# A nanobody against 4a-hydroxytetrahydrobiopterin dehydratase

The starting design is a 122-residue nanobody (VHH) modelled against 4a-hydroxytetrahydrobiopterin dehydratase from Thiotrichaceae. All structures and binding outcomes here come from computation, not experiment. Numbering runs sequentially along each chain, without an antibody numbering scheme.

Target: MSAENLDQAWKVSKRPANISRSFQFETYDALRQFLDDLADVSEKAGYYPNLNFTRTQVNVSIESDADELGSREYQFAEQTDALLTQQAA

Starting design: QVQLVESGGGLVQAGASLRLSCAASGSGVNLPFSIMGWYRQAPGKQRELVAAILGLGGSTNYADSVKGRFTISRDRAKNMVYLQMNSLKPEDTAVYYCNFEGFGSRGEKESWGQGTQVTVSS

The two are predicted to dock like this:
Amino acid sequence: MSAENLDQAWKVSKRPANISRSFQFETYDALRQFLDDLADVSEKAGYYPNLNFTRTQVNVSIESDADELGSREYQFAEQTDALLTQQAA
Amino acid sequence: QVQLVESGGGLVQAGASLRLSCAASGSGVNLPFSIMGWYRQAPGKQRELVAAILGLGGSTNYADSVKGRFTISRDRAKNMVYLQMNSLKPEDTAVYYCNFEGFGSRGEKESWGQGTQVTVSS
């Protein structure tokens, strides 16, 4: 995975290397479900992103300890985006 | 199971400050994905969210009615969550409850404290 394959809604920053995306929800219950699903993704991956949230929005920030993001971070972003299709149910 | 004990409630005058504390204990208090928060319930009304704080990163969320007046914070070493309430108004009168929500397969358990009364007189 690379930055070129990343959904354009993810904002890419350098120094520090970071990608972030905000996810909007109509209700707090939908936001809670997103967090529940993301917790399972994080547990499987062994990686926990930084989160910032309101009642209807979650900002997910993925950082690396290294100077640059690698495939693990981009894969985590893809797995996070996949949760949006699960939310349609 | 996470157990929650609130403290710090009382009777105060409008415009005063009050600090609520919530002590958390038990298995699951340190789940990476968890939310601790404060809800309140006035007589005859539904329980409403006041403020919440994430276990990771410490991100916070506030009800519009308390933004700028209330601050949620935590002490991770002591497993404490605090609600600093400034510029209190009579409409802040309610029982305040501490809440814990764990997320993921291991963290779907929700816990509530017994509540602490906050009364704000004119």

The binder's CDR1 sits against a largely hydrophobic patch around target A39, Y48 and L51. CDR2 follows the target strand from L51 to T54, and CDR3 lies along the helix carrying target R32, L35, D36 and D40. Substitutions always refer to the binder, and each design is made from the current lead, the best so far.

## The hydrophobic patch and the strand

F33I replaces a CDR1 ring that rests against target L38, A39, Y48, P49 and L51. The binder bearing it is predicted to stick better than the starting design and becomes the current lead. I33 keeps target A39, Y48 and L51, adds L35, and gives up L38 and P49. Binder L56 also leaves target Y48, and binder S105 loses its side-chain hydrogen bond to target D40. The compact, branched side chain may fit the patch more comfortably than the ring.

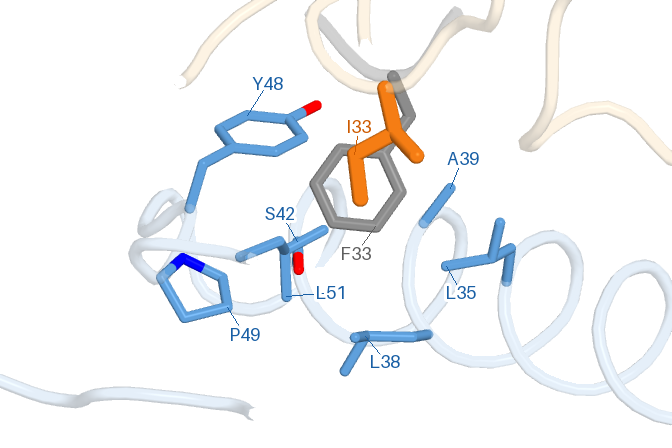
F33I beside target L35, A39, Y48 and L51, with the old side chain gray, the new one orange and target residues blue. Each close-up shows one of several predicted models, with close polar atoms joined by dashes; the discussion ignores those that don't recur across predictions.

In S59I+T60D+G104R, the original serine lies against target N52 and F53 and hydrogen-bonds to the F53 backbone. The threonine grazes target F53, and the glycine backbone bonds to target D36. Put simply, the set is predicted to loosen binding, so the lead stands. R104 keeps the backbone bond, but I59 only brushes the strand and D60 makes no lasting contact. Losing the serine's hydrogen bond is a plausible cause.

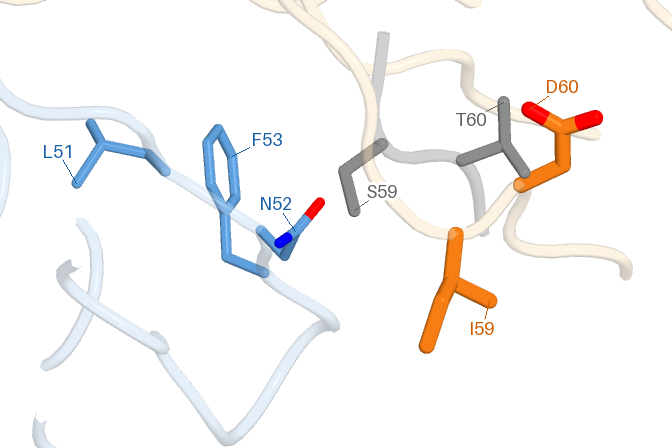
S59I and T60D beside target L51, N52 and F53.

S59K changes that strand-binding serine alone. Its predicted effect is unfavorable, and it is dropped. K59 only skims target L51, the bond to target F53 is gone, and binder N61 loses contact with target R55. A short hydroxyl side chain seems to suit this close approach better than a long, charged one.

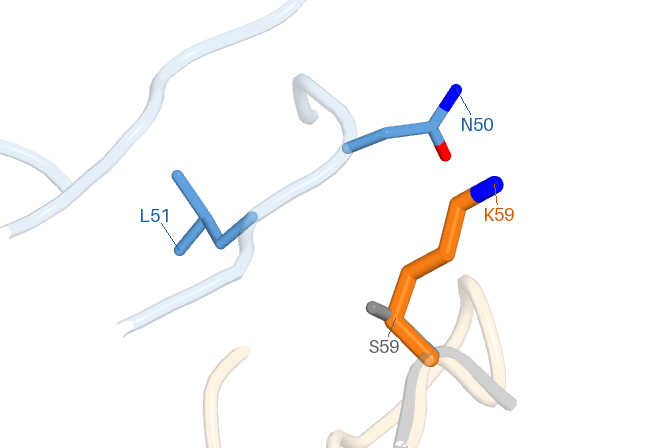
S59K near target N50 and L51, with the old binder laid onto the new pose.

## The loops across the site

P32L+G57T+G104N alters a proline resting on target Y48, a glycine grazing target L51, and the glycine bonded to target D36. Predicted recognition in this variant is far poorer than in the current lead. The model cannot place it reliably, so there are no new contacts to interpret. Proline and glycine both shape loops, and replacing them may distort the binding surface.

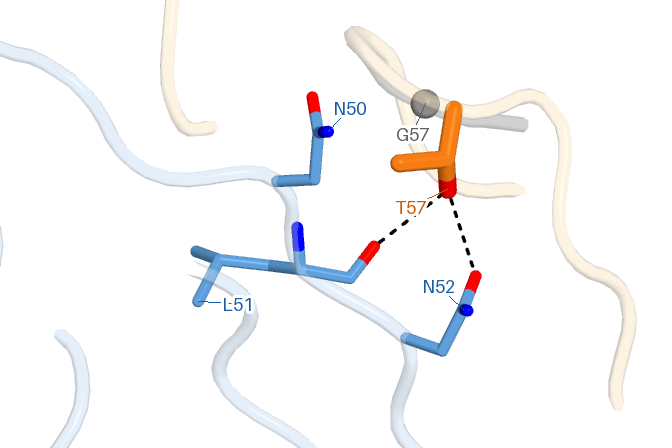
G57T beside target N50, L51 and N52.

L54M+S59I+F103K replaces the leucine against target L51 and F53, the strand-binding serine, and the ring lying on target R32, L35 and D36. With these engineered in, the target is expected to find the binder a much looser partner. No dependable binding mode emerges. The serine hydroxyl is gone, and K103 would put a positive charge near target R32, either of which could contribute.

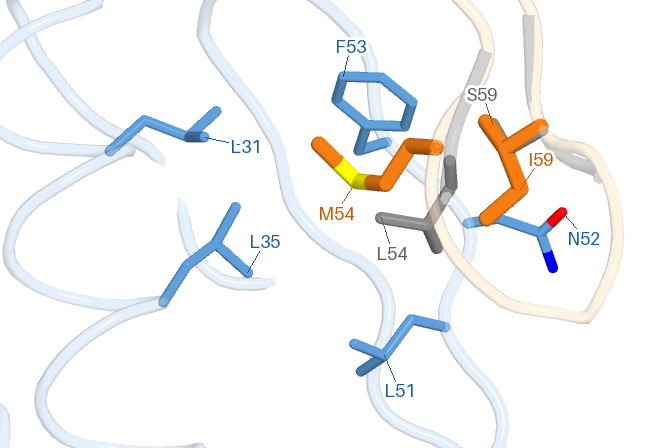
S59I and L54M near target L51, N52 and F53, with the variant laid onto the earlier design's pose.

P32G+I35Y+L54Y+G104M changes the binder's contacts with target Y48 (P32), F53 (I35 and L54), L51 (L54) and D36 (G104). The binder bearing this set is predicted to stick far worse than the current lead. Its placement is uncertain, though two tyrosines might crowd the space around target F53.

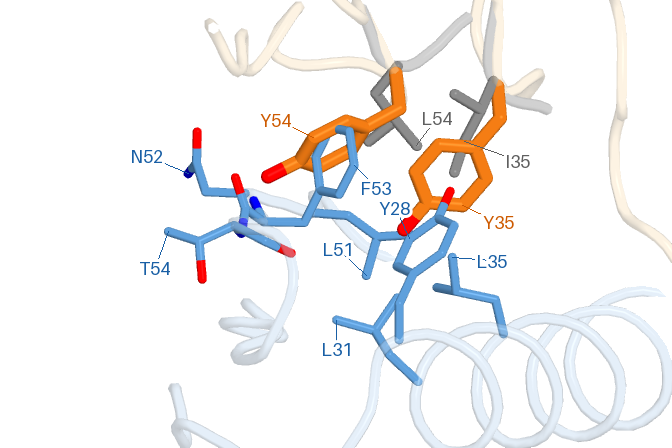
L54Y and I35Y near target L35, L51 and F53, with the variant laid onto the earlier design's pose.

I33N+I35L+G102A+R106S alters the isoleucines on the hydrophobic patch and on target F53, plus two CDR3 residues that make no consistent contact. In short, modelled binding becomes much weaker. No reliable complex forms, perhaps because a polar asparagine is a poor match for target L35, A39 and L51.

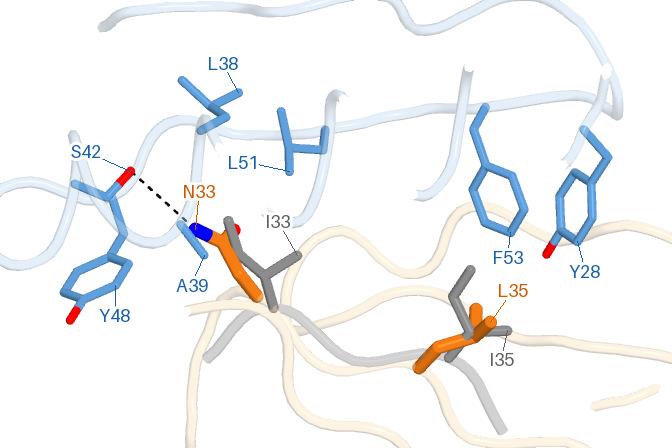
I33N and I35L near target A39, Y48, L51 and F53.

I33M+S59M+F103I+R106Y replaces the patch isoleucine, the strand-binding serine, the ring on the target helix and an arginine without a regular partner. The computed effect is strongly unfavorable, and the binder's position is unresolved. The three contact positions all receive hydrophobic residues, which suggests that hydrophobicity cannot stand in for shape and hydrogen bonding.

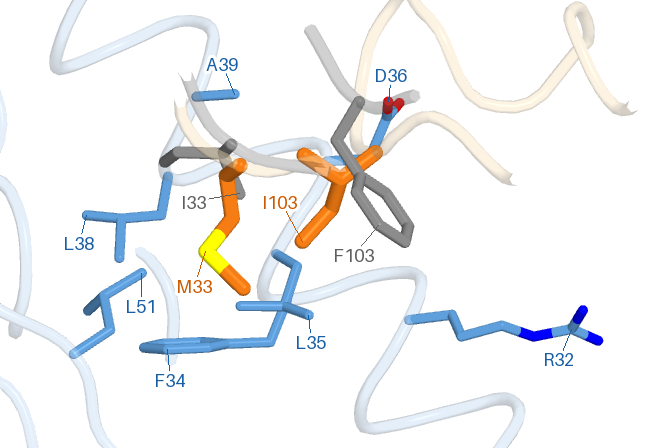
I33M and F103I near target R32, L35, D36 and L51, with the variant laid onto the earlier design's pose.

## The helix and its neighbors

I33V+F103Y+G104D+R106Y changes the patch isoleucine, both the ring and the glycine that meet target D36, and the unpaired arginine. In this variant, predicted recognition is far poorer, with no trustworthy placement. The first two substitutions are conservative, but D104 would bring an acid close to target D36 and D40, where repulsion is plausible.

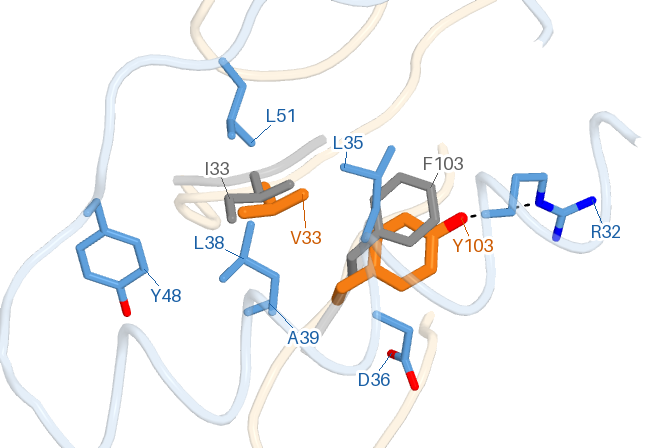
I33V and F103Y near target R32, L35, D36 and L51.

I33Y+G57I+S59F+E101W replaces the patch isoleucine, the glycine near target L51, the strand-binding serine and a glutamate salt-bridged to target R32. The target is expected to find this binder a far looser partner than the current lead. The model settles on no clear arrangement. Every new side chain is larger, and both the serine's bond and the salt bridge become impossible.

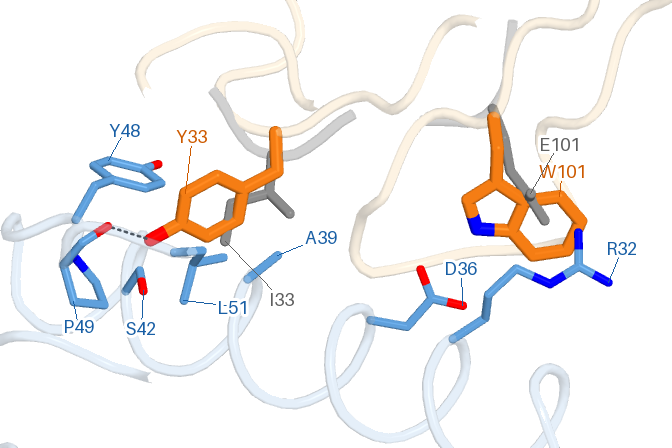
I33Y and E101W near target R32, D36, Y48 and L51.

## The strand and the loop at target R55

In S34V+G57N+N61D, the original serine has no stable contact and the glycine grazes target L51. The asparagine lies against target T54 and R55 and hydrogen-bonds to the R55 backbone. The binder bearing these substitutions is predicted to stick better and becomes the current lead. V34 stays out of contact, while N57 gains a hydrogen bond to the target L51 backbone. D61 keeps the backbone bond and adds a salt bridge to target R55. Aspartate offers nearly the shape of asparagine with a complementary charge. The new polar links probably help, although no substitution is tested alone.

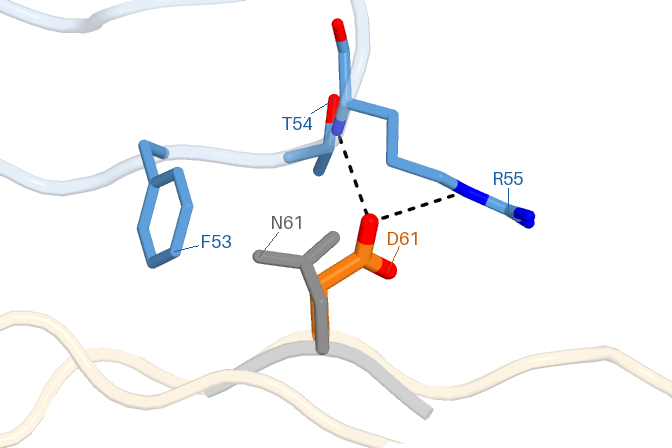
N61D beside target F53, T54 and R55.

## Around target Y48 and the helix

P32W+I33T+E101I changes the proline on target Y48 and the isoleucine on target A39, Y48 and L51. It also removes the glutamate, which now hydrogen-bonds to target Y28 as well as pairing with R32. Put simply, predicted binding is much weaker than the current lead's. No credible complex appears, and added bulk, a more polar position 33 and the lost charge are all possible causes.

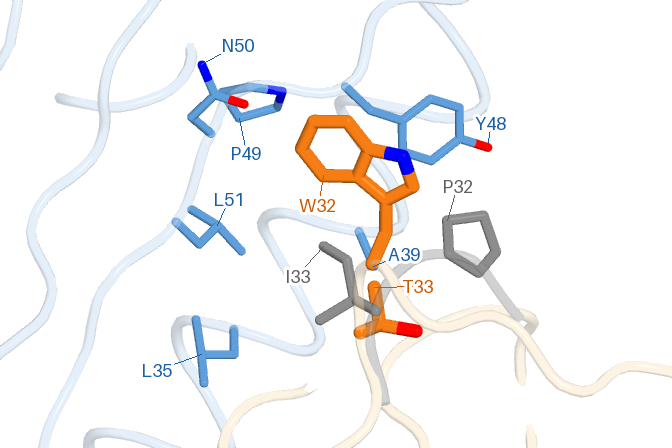
P32W and I33T near target A39, Y48, P49 and L51.

P32F+L56I+G104P replaces the same proline, a leucine just brushing target P49, and the glycine bonded to target D36. The predicted effect is strongly unfavorable, and the binder cannot be placed with confidence. Proline at 104 has no backbone NH to donate and restricts the loop, which could disrupt that bond.

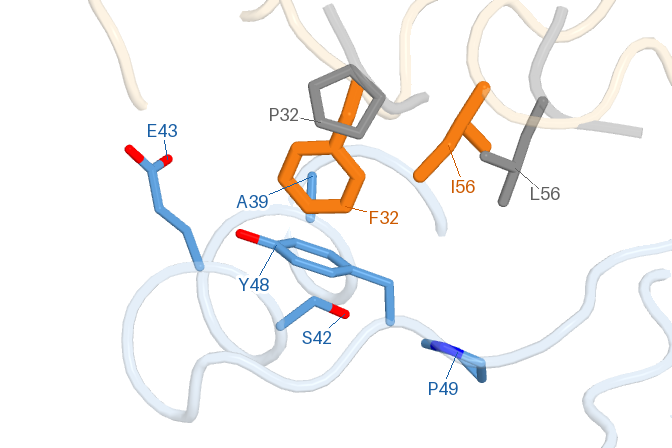
P32F and L56I near target A39, Y48 and P49.

P32I+G104P+R106K again changes the contacts with target Y48 and D36, along with the arginine that now forms a salt bridge to target E43. Modelled recognition in this variant is far poorer, again without a dependable placement. Lysine keeps the charge, so the replacements at 32 and 104, positions also changed in the previous design, are the likelier causes.

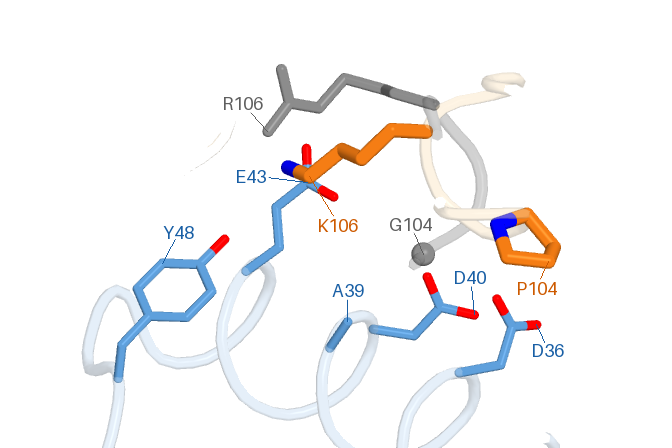
G104P and R106K near target D36, D40 and E43, with the variant laid onto the earlier design's pose.

## From the strand to the acidic face of the helix

I33L+N57F+D61T+S105Y replaces the patch isoleucine, the residues bonded to target L51 and R55, and a serine whose backbone bonds to target D40. The target is expected to find this a much looser partner than the current lead. L33 loses target Y48, F57 rests against target N50, and T61 lies on target F53 and T54. Y105 keeps its backbone bond, while binder E101 gains packing against target R32 but loses its bond to Y28. CDR2 has traded the polar links at 57 and 61 for simple packing, which probably explains part of the drop.

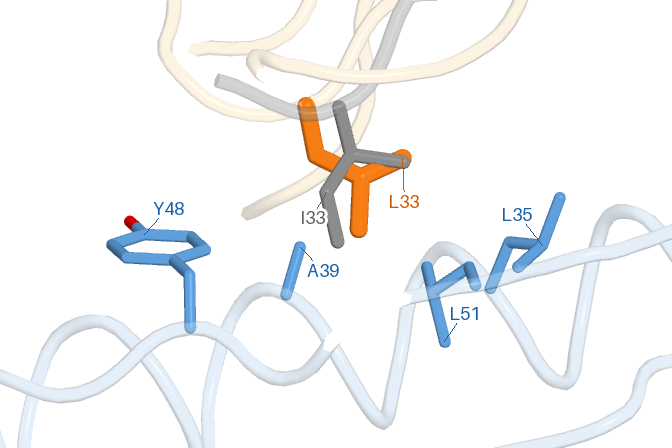
I33L beside target L35, A39, Y48 and L51.

L31H+G102A+R106S+E108G changes a leucine and a glycine without stable contacts, the arginine paired with target E43, and a glutamate grazing target D36. In short, the set is predicted to tighten binding, and it becomes the current lead. H31, A102 and G108 make no lasting contact, while S106 hydrogen-bonds to target E43. Binder framework residue L49 now meets target Y28 and bonds to the R55 backbone. Binder D61 gains target F53, and binder E101 loses its bond to target Y28.

Removing an acid near target D36 may relieve repulsion, but the contacts do not single out a cause. G102A and R106S also appear in the weak design containing I33N, so their presence alone does not decide the outcome.

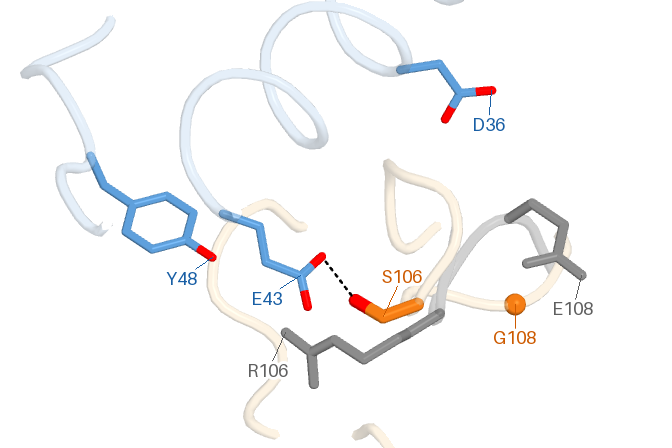
R106S and E108G near target D36, E43 and Y48.

## What the target favors

The best design carries L31H+F33I+S34V+G57N+N61D+G102A+R106S+E108G. It is predicted to bind far better than the start, with moderate confidence in the modelled interface.

Final design: QVQLVESGGGLVQAGASLRLSCAASGSGVNHPIVIMGWYRQAPGKQRELVAAILGLNGSTDYADSVKGRFTISRDRAKNMVYLQMNSLKPEDTAVYYCNFEAFGSSGGKESWGQGTQVTVSS

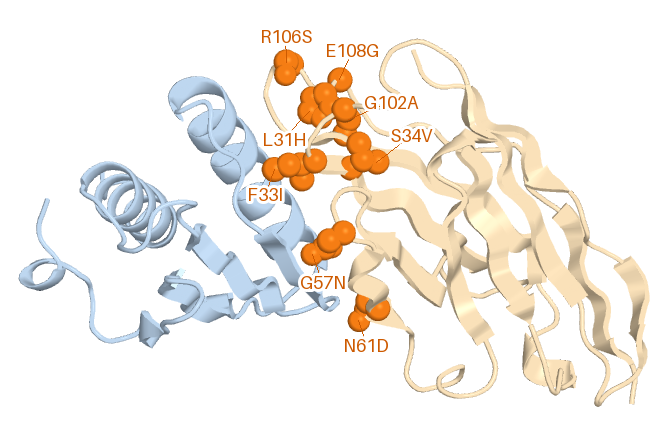
The whole final complex, with the target pale blue, the binder pale orange and side chains that differ from the start as orange spheres.

The predictions favor a snug hydrophobic center: isoleucine at binder 33 against target A39, Y48 and L51, with binder P32 on target Y48 and binder I35 and L54 around target F53. Along the strand they favor small polar groups, with binder N57 and S59 bonding to the target backbone and binder D61 pairing with target R55. On the helix, the favored design sets binder E101 and E110 against target R32, and binder F103 across target R32, L35 and D36. Binder G104, S105 and S106 hydrogen-bond to target D36, D40 and E43, respectively.

The predictions argue against replacing binder S59 with a long or hydrophobic side chain, crowding the center with large rings, adding acids beside target D36, or disturbing binder P32, E101, F103 and G104. Only F33I and S59K are tested alone, so the other preferences are inferred from combined substitutions.